# Editing a minibinder against a phosphotyrosine protein phosphatase I domain

The starting design is a helical minibinder of 68 residues that lays its second and third helices against its target, a phosphotyrosine protein phosphatase I domain-containing protein from Aeromicrobium. All structures and all changes in binding described here are computed, and none has been checked by experiment.

Target sequence: MTFRVLTVCTANVCRSPLAEALLRDRLDPGRFVVESAGVRALDGGRTDANVVQRLTRRGIATTDLVPRQLTQSIARQADLILTATRDHRGQVLEVFPAALRRTFTVLEFAALAPRAEGADPTALVRSAAMQRSEGPTEADIDDPIGQSDGFHDAVATQLEDAVTVIAERLNG

Starting binder: MSLKERFRRFLRRQLRRVPPDSPEARLARALLKLAEIAPSSEVGEYIRQYAAEDFKKDPEYRRFLEEA

Here is the predicted structure of the unmutated complex.
Amino acid sequence: MTFRVLTVCTANVCRSPLAEALLRDRLDPGRFVVESAGVRALDGGRTDANVVQRLTRRGIATTDLVPRQLTQSIARQADLILTATRDHRGQVLEVFPAALRRTFTVLEFAALAPRAEGADPTALVRSAAMQRSEGPTEADIDDPIGQSDGFHDAVATQLEDAVTVIAERLNG
Amino acid sequence: MSLKERFRRFLRRQLRRVPPDSPEARLARALLKLAEIAPSSEVGEYIRQYAAEDFKKDPEYRRFLEEA
């Protein structure tokens, strides 16, 4: 039985595929499946070249990064949903309200996971949801689309730091 | 009036006070949909889940937390 992690942003071309690839690189592939989606994905879209560049510099494969539209079915199948922003979190919940207890921003879950308790990933996510009131107020990762190399570097570092914390706790 | 009904009324009031495309509004709409289909016994958990937004500072919301 595998645990499914879904990352979400707007177009599924910058923040969510970057988070997806970083998580997949760190999580045990025998236990976890990582995917991504966008709340408004564009038909025929491609992962942003700046994202591909930064993943390639880290030695991380980019061949599985394909933009796709978030649906109720995709959200239902995920055991944990991680969004780039609080706005994205709300948009996921409008698509599938029943995902409330397993939907967090990336920064929110990175803050909650170290203090959460659980013998397995499902229990960990439940514990984190029970402690949501202890989460950070500042929980958004800015959109790097159209921004400088330095901005893209900062977003990649921010995501990498958060994802590292998340993966460590999920792997156990 | 039940805790569930009072919380739903609170959420509707917040929707009138915040921008309709805000994270707070989106969460409130999602919680209203959940409250529509979920058992009343689960409402306390929904109240605690709401705490991540600007509404944490609202005295009325804090009273709901105490009851949950």

On the binder's helix 2, Arg26 and Arg29 meet an acidic patch formed by the target's Asp87 and Glu94. Ala30, Leu31, Lys33 and Leu34 then cover a nonpolar patch, the target's Leu93, Pro97 and Leu100. Helix 3 faces a more basic surface that includes the target's Arg89, Arg101 and Arg132. Throughout, residues numbered up to 68 are the binder's, and higher numbers are the target's.

## Charged and small side chains of helices 2 and 3

The first variant has tyrosine in place of Glu45, and the predicted effect is negative. This helix 3 glutamate lies against the target's Arg101 and forms a salt bridge with it. Tyrosine cannot supply the charge, which may be why the variant has no reliable placement on the target.

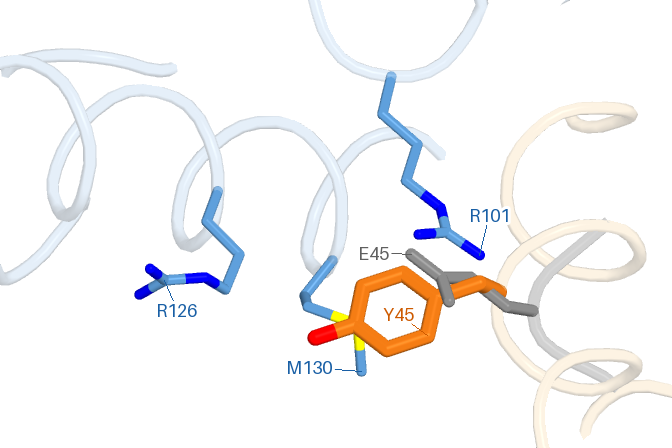
Tyrosine (orange, the new side chain) in place of Glu45 (gray, the old), with the target's Arg101, Arg126 and Met130 in blue. These views use one predicted model apiece and draw its polar contacts as dashes; a bond that most other predictions lack is treated as absent in the text.

Glutamate in place of Ala52 gives a predicted loss. The alanine rests against the target's Arg132, and with glutamate the binding mode becomes uncertain. An acid might seem to suit an arginine neighbor, but there may be too little room for it.

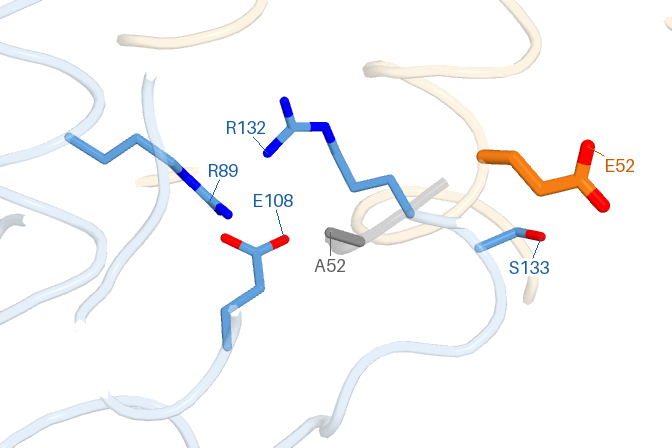
Glutamate in place of Ala52, laid onto the earlier design's pose, with the target's Arg89, Glu108, Arg132 and Ser133.

With methionine in place of Lys33, the design is inferior by the score. The helix 2 lysine touches the target's Pro97. Methionine could in principle do likewise, but the variant cannot be placed with confidence, and the contacts do not show why.

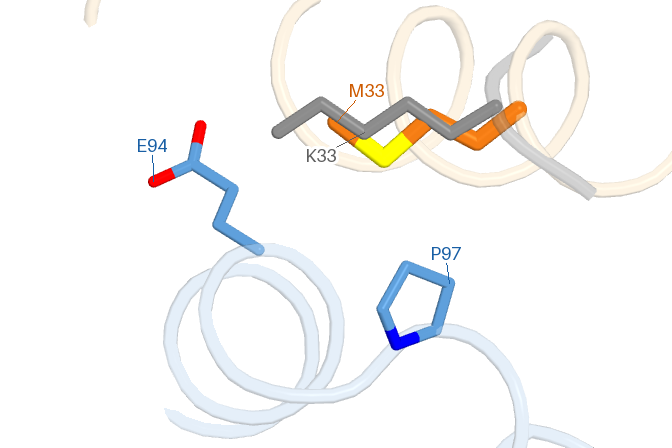
Methionine in place of Lys33, with the target's Glu94 and Pro97.

Glycine in place of Glu53 brings a predicted gain and is carried forward. A salt bridge from helix 3 to the target's Arg89 gives way to glancing contact with Arg86 and Thr137. These contacts do not explain the gain, but they show that a modelled salt bridge can be dispensable.

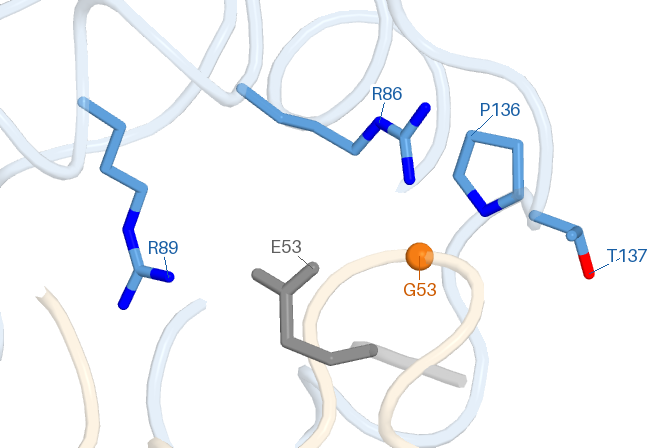
Glycine in place of Glu53, with the target's Arg86, Arg89, Pro136 and Thr137.

The next variant combines isoleucine in place of Leu34, isoleucine in place of Lys56 and glutamate in place of Leu65, for a large predicted loss against the best design so far. Beforehand, Leu34 covers the target's Pro97 and Leu100, Lys56 hydrogen-bonds to the backbone of Gly135, and Leu65 on helix 4 grazes Ser133. Afterward no dependable complex emerges. Isoleucine's side chain cannot make the lysine's hydrogen bond, though any of the edits could be responsible.

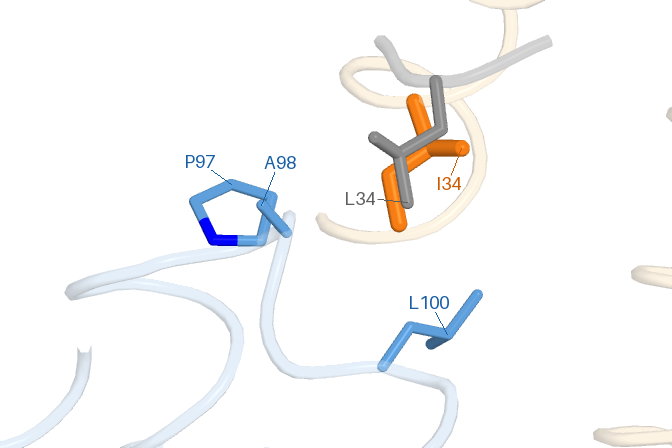
Isoleucine in place of Leu34, with the target's Pro97, Ala98 and Leu100.

## Around the acidic and nonpolar patches

For threonine in place of Arg26, the predicted effect is negative. Arginine forms salt bridges with the target's Asp87 and Glu94. Threonine keeps the packing against Gly90, Gln91 and Glu94 and hydrogen-bonds to Asp87, so the missing positive charge is the likely cost.

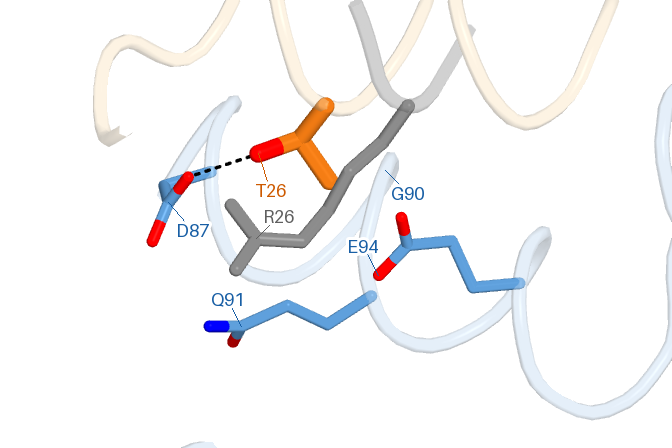
Threonine in place of Arg26, with the target's Asp87, Gly90, Gln91 and Glu94.

Alanine in place of Tyr50 is superior by the score and is kept. Neither side chain makes lasting contact with the target at this stage. The benefit may be indirect, perhaps in how helix 3 settles without the bulky ring.

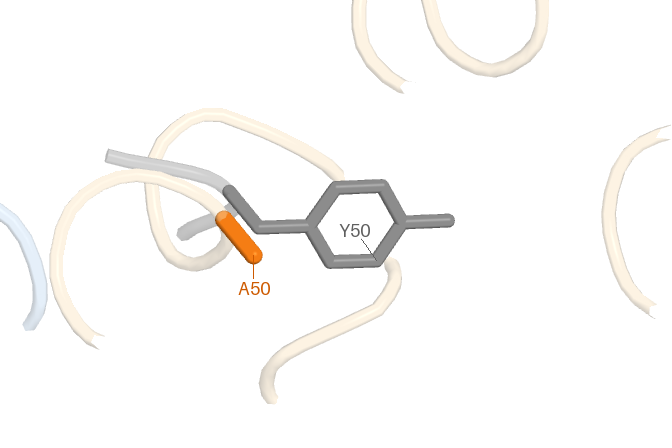
Alanine in place of Tyr50, with no target residue near enough to draw.

Phenylalanine in place of Leu34 produces a predicted loss. Leucine sits on the target's Pro97 and Leu100, whereas the ring lies against Arg101. Leaving the nonpolar patch probably costs more than is recovered there or through a new contact between Lys56 and the target's Thr137.

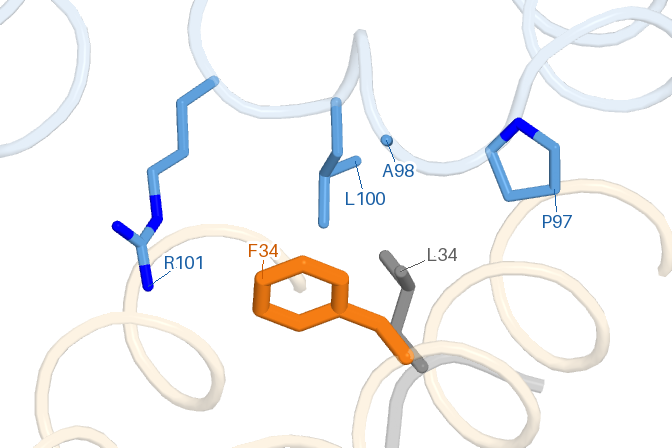
Phenylalanine in place of Leu34, with the target's Pro97, Ala98, Leu100 and Arg101.

A variant with tryptophan in place of Ala30, methionine in place of Leu34 and tryptophan in place of Glu45 is far inferior by the score. Ala30 normally meets the target's Leu93, Leu34 its Pro97 and Leu100, and Glu45 its Arg101. The edited binder finds no convincing position. Crowding by the large rings is plausible, but the edits cannot be judged separately.

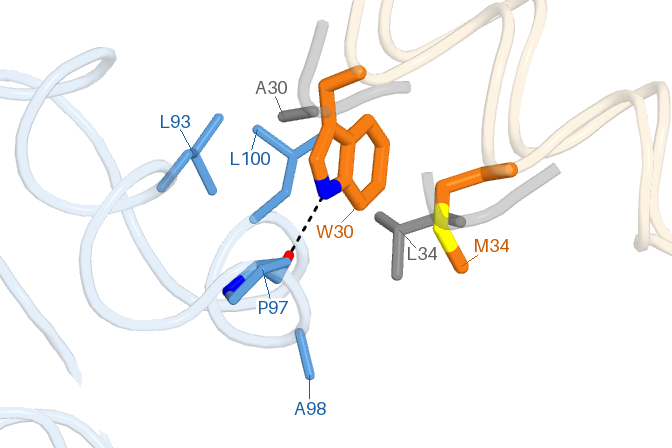
Tryptophan in place of Ala30 and methionine in place of Leu34, with the target's Leu93, Pro97, Ala98 and Leu100.

## Helix 3 and its surroundings

Aspartate in place of Ala38, phenylalanine in place of Tyr46 and arginine in place of Lys56 together yield a predicted gain, and all are carried forward. Loop position 38, previously without a stable partner, forms a salt bridge with the target's Arg101. Where tyrosine only brushed Leu100, the less polar Phe46 nestles among Arg101, Arg126, Ala129 and Met130. Arg56, with more hydrogen-bond donors than lysine, reaches the backbone of Ser133 and Pro136 as well as Gly135.

Elsewhere, Glu42 pairs with the target's Arg126, Lys33 touches Pro97 while Leu34 leaves it, Glu45 moves from Arg101 to Met130, and Arg48 loses Met130. No single edit can take the credit.

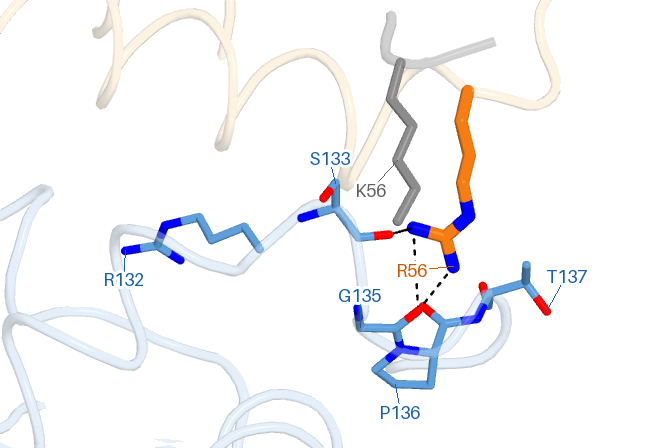
Arginine in place of Lys56, with the target's Arg132, Ser133, Gly135, Pro136 and Thr137.

Valine in place of Ala68 has a negative predicted effect. This is the binder's C-terminal residue, and neither side chain stays in touch with the target, so the contacts offer no explanation.

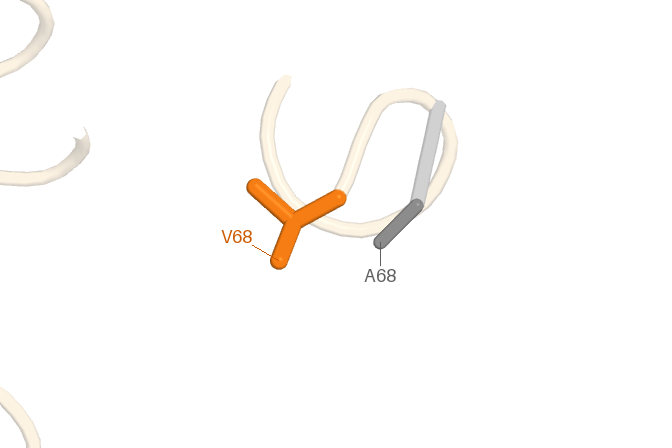
Valine in place of Ala68, with no target residue near enough to draw.

Arginine in place of Leu31 causes a large predicted loss. This helix 2 leucine lies against the target's Leu100, and with arginine no trustworthy binding mode remains. A charge is probably poorly tolerated on this nonpolar surface.

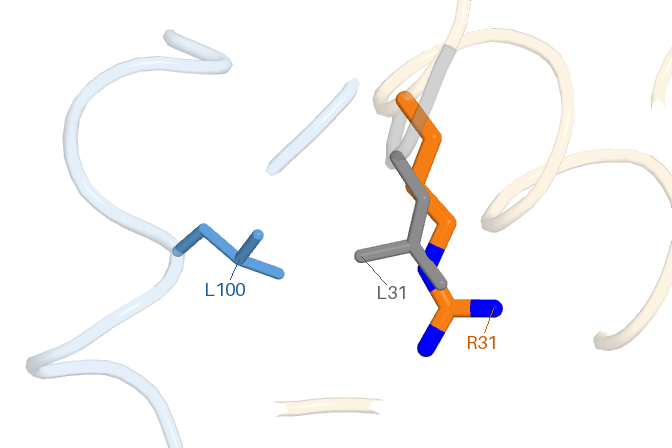
Arginine in place of Leu31, with the target's Leu100.

With isoleucine in place of Gln49, the predicted effect is strongly negative. Glutamine hydrogen-bonds to the target's backbone at Met130, Arg132 and Ser133, and to the Ser133 side chain. Isoleucine can only rest against Leu100 and Arg132. The binder shifts, Asp38 and Glu42 lose their salt bridges, and Phe46 leaves Arg101, although Glu45 pairs with that arginine again. The glutamine's amide appears to hold helix 3 in register.

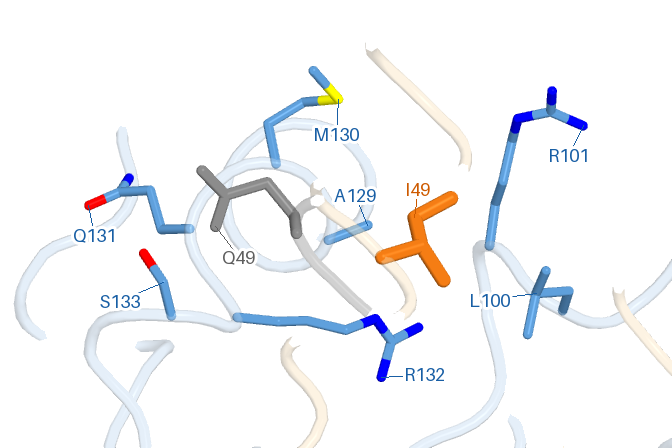
Isoleucine in place of Gln49, with target residues including Leu100, Met130, Arg132 and Ser133.

Isoleucine in place of Arg56 is far inferior by the score. The hydrogen bonds to the target's backbone at Ser133, Gly135 and Pro136 disappear, and isoleucine finds no lasting contact. This stretch seems to call for a long side chain that donates hydrogen bonds.

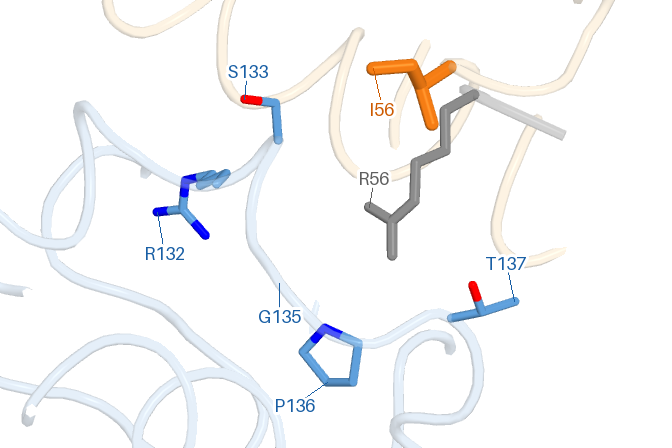
Isoleucine in place of Arg56, with target residues including Ser133, Gly135 and Pro136.

Tyrosine in place of Glu42 leads to a large predicted loss. The salt bridge with the target's Arg126 goes, and the ring makes no stable contact. Asp38 also loses Arg101, and Phe46 loses Arg101 and Ala129. Renewed contacts of Glu45 with Arg101 and Arg48 with Met130 do not compensate, suggesting that Glu42 steadies this whole region.

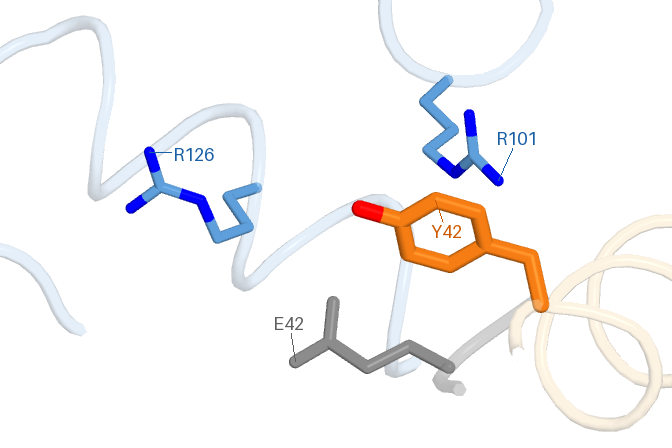
Tyrosine in place of Glu42, with the target's Arg101 and Arg126.

## The loop before helix 2 and the contact helices

For phenylalanine in place of Val18, the predicted effect is positive, and the edit is kept. Neither residue at this loop position holds a contact with the target. Elsewhere, Leu34 regains the target's Pro97, Ala50 meets Leu100 and Arg56 settles against Ser133. The Asp38 salt bridge is lost, as are the hydrogen bonds from Gln49 to the Ser133 side chain and from Arg56 to Pro136. The ring may act indirectly, by adjusting how the helices sit.

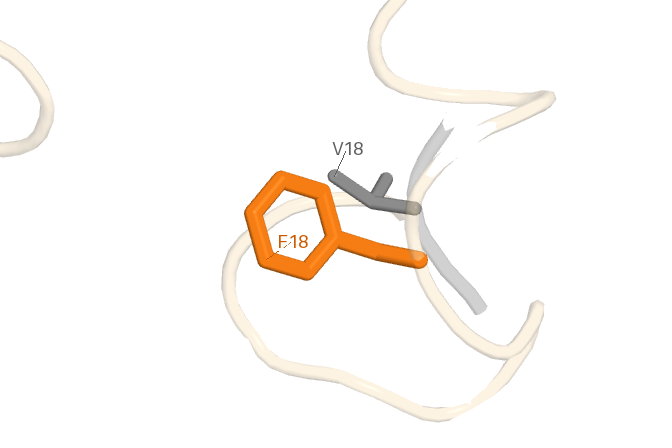
Phenylalanine in place of Val18, with no target residue near enough to draw.

Combining phenylalanine in place of Leu31, tyrosine in place of Phe46 and alanine in place of Arg56 gives a large predicted loss. Position 31 exchanges packing against the target's Leu100 for faint contact with Leu93 and Leu100. Tyr46 keeps Arg101, Ala129 and Met130 but loses Arg126, and Ala56 makes none of the arginine's hydrogen bonds. That last change echoes the result with isoleucine at 56, but its share here is unknown.

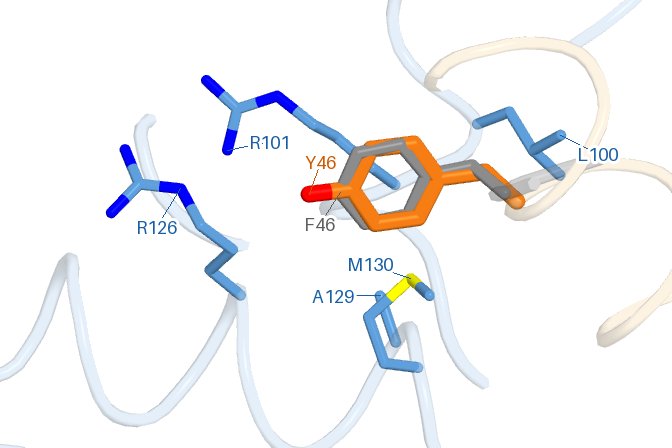
Tyrosine in place of Phe46, with the target's Leu100, Arg101, Arg126, Ala129 and Met130.

## The whole interface

The best design overall carries Phe18, Asp38, Phe46, Ala50, Gly53 and Arg56. It is far superior to the start by the score, and its interface is predicted with confidence.

Final binder: MSLKERFRRFLRRQLRRFPPDSPEARLARALLKLAEIDPSSEVGEFIRQAAAGDFRKDPEYRRFLEEA

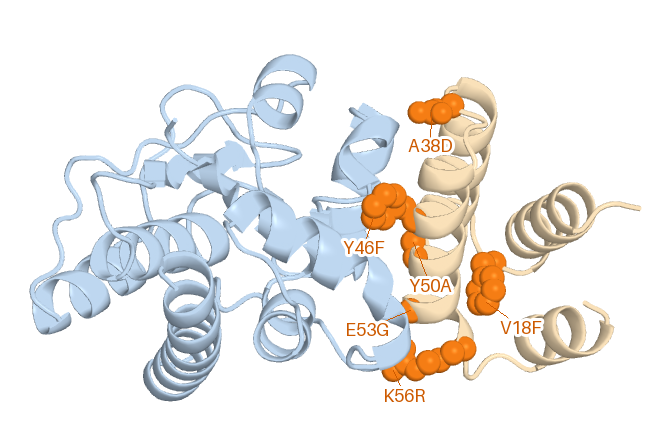
The final complex, with the target pale blue, the binder pale orange and the side chains that differ from the start as orange spheres.

On helix 2, the predictions favor arginine at 26 against the target's Asp87 and Glu94, with Arg29 alongside. Over the nonpolar patch they favor leucine at 31 and 34 and lysine at 33, next to the small Ala30.

On helix 3, they favor an acid at 42 for the target's Arg126, and hydrogen-bond donors, Gln49 and Arg56, for its backbone between Met130 and Gly135. Small residues do better at 50, 52 and 53, and in the final model Asp54 pairs with the target's Arg89. Phe46 packs broadly, although it was never tested alone, and Phe18 helps without steady contact of its own.

The predictions disfavor a charge at 31, an aromatic ring at 34 and tyrosine in place of the glutamates at 42 or 45. They also weigh heavily against trading the hydrogen-bonding side chains at 49 and 56 for nonpolar ones.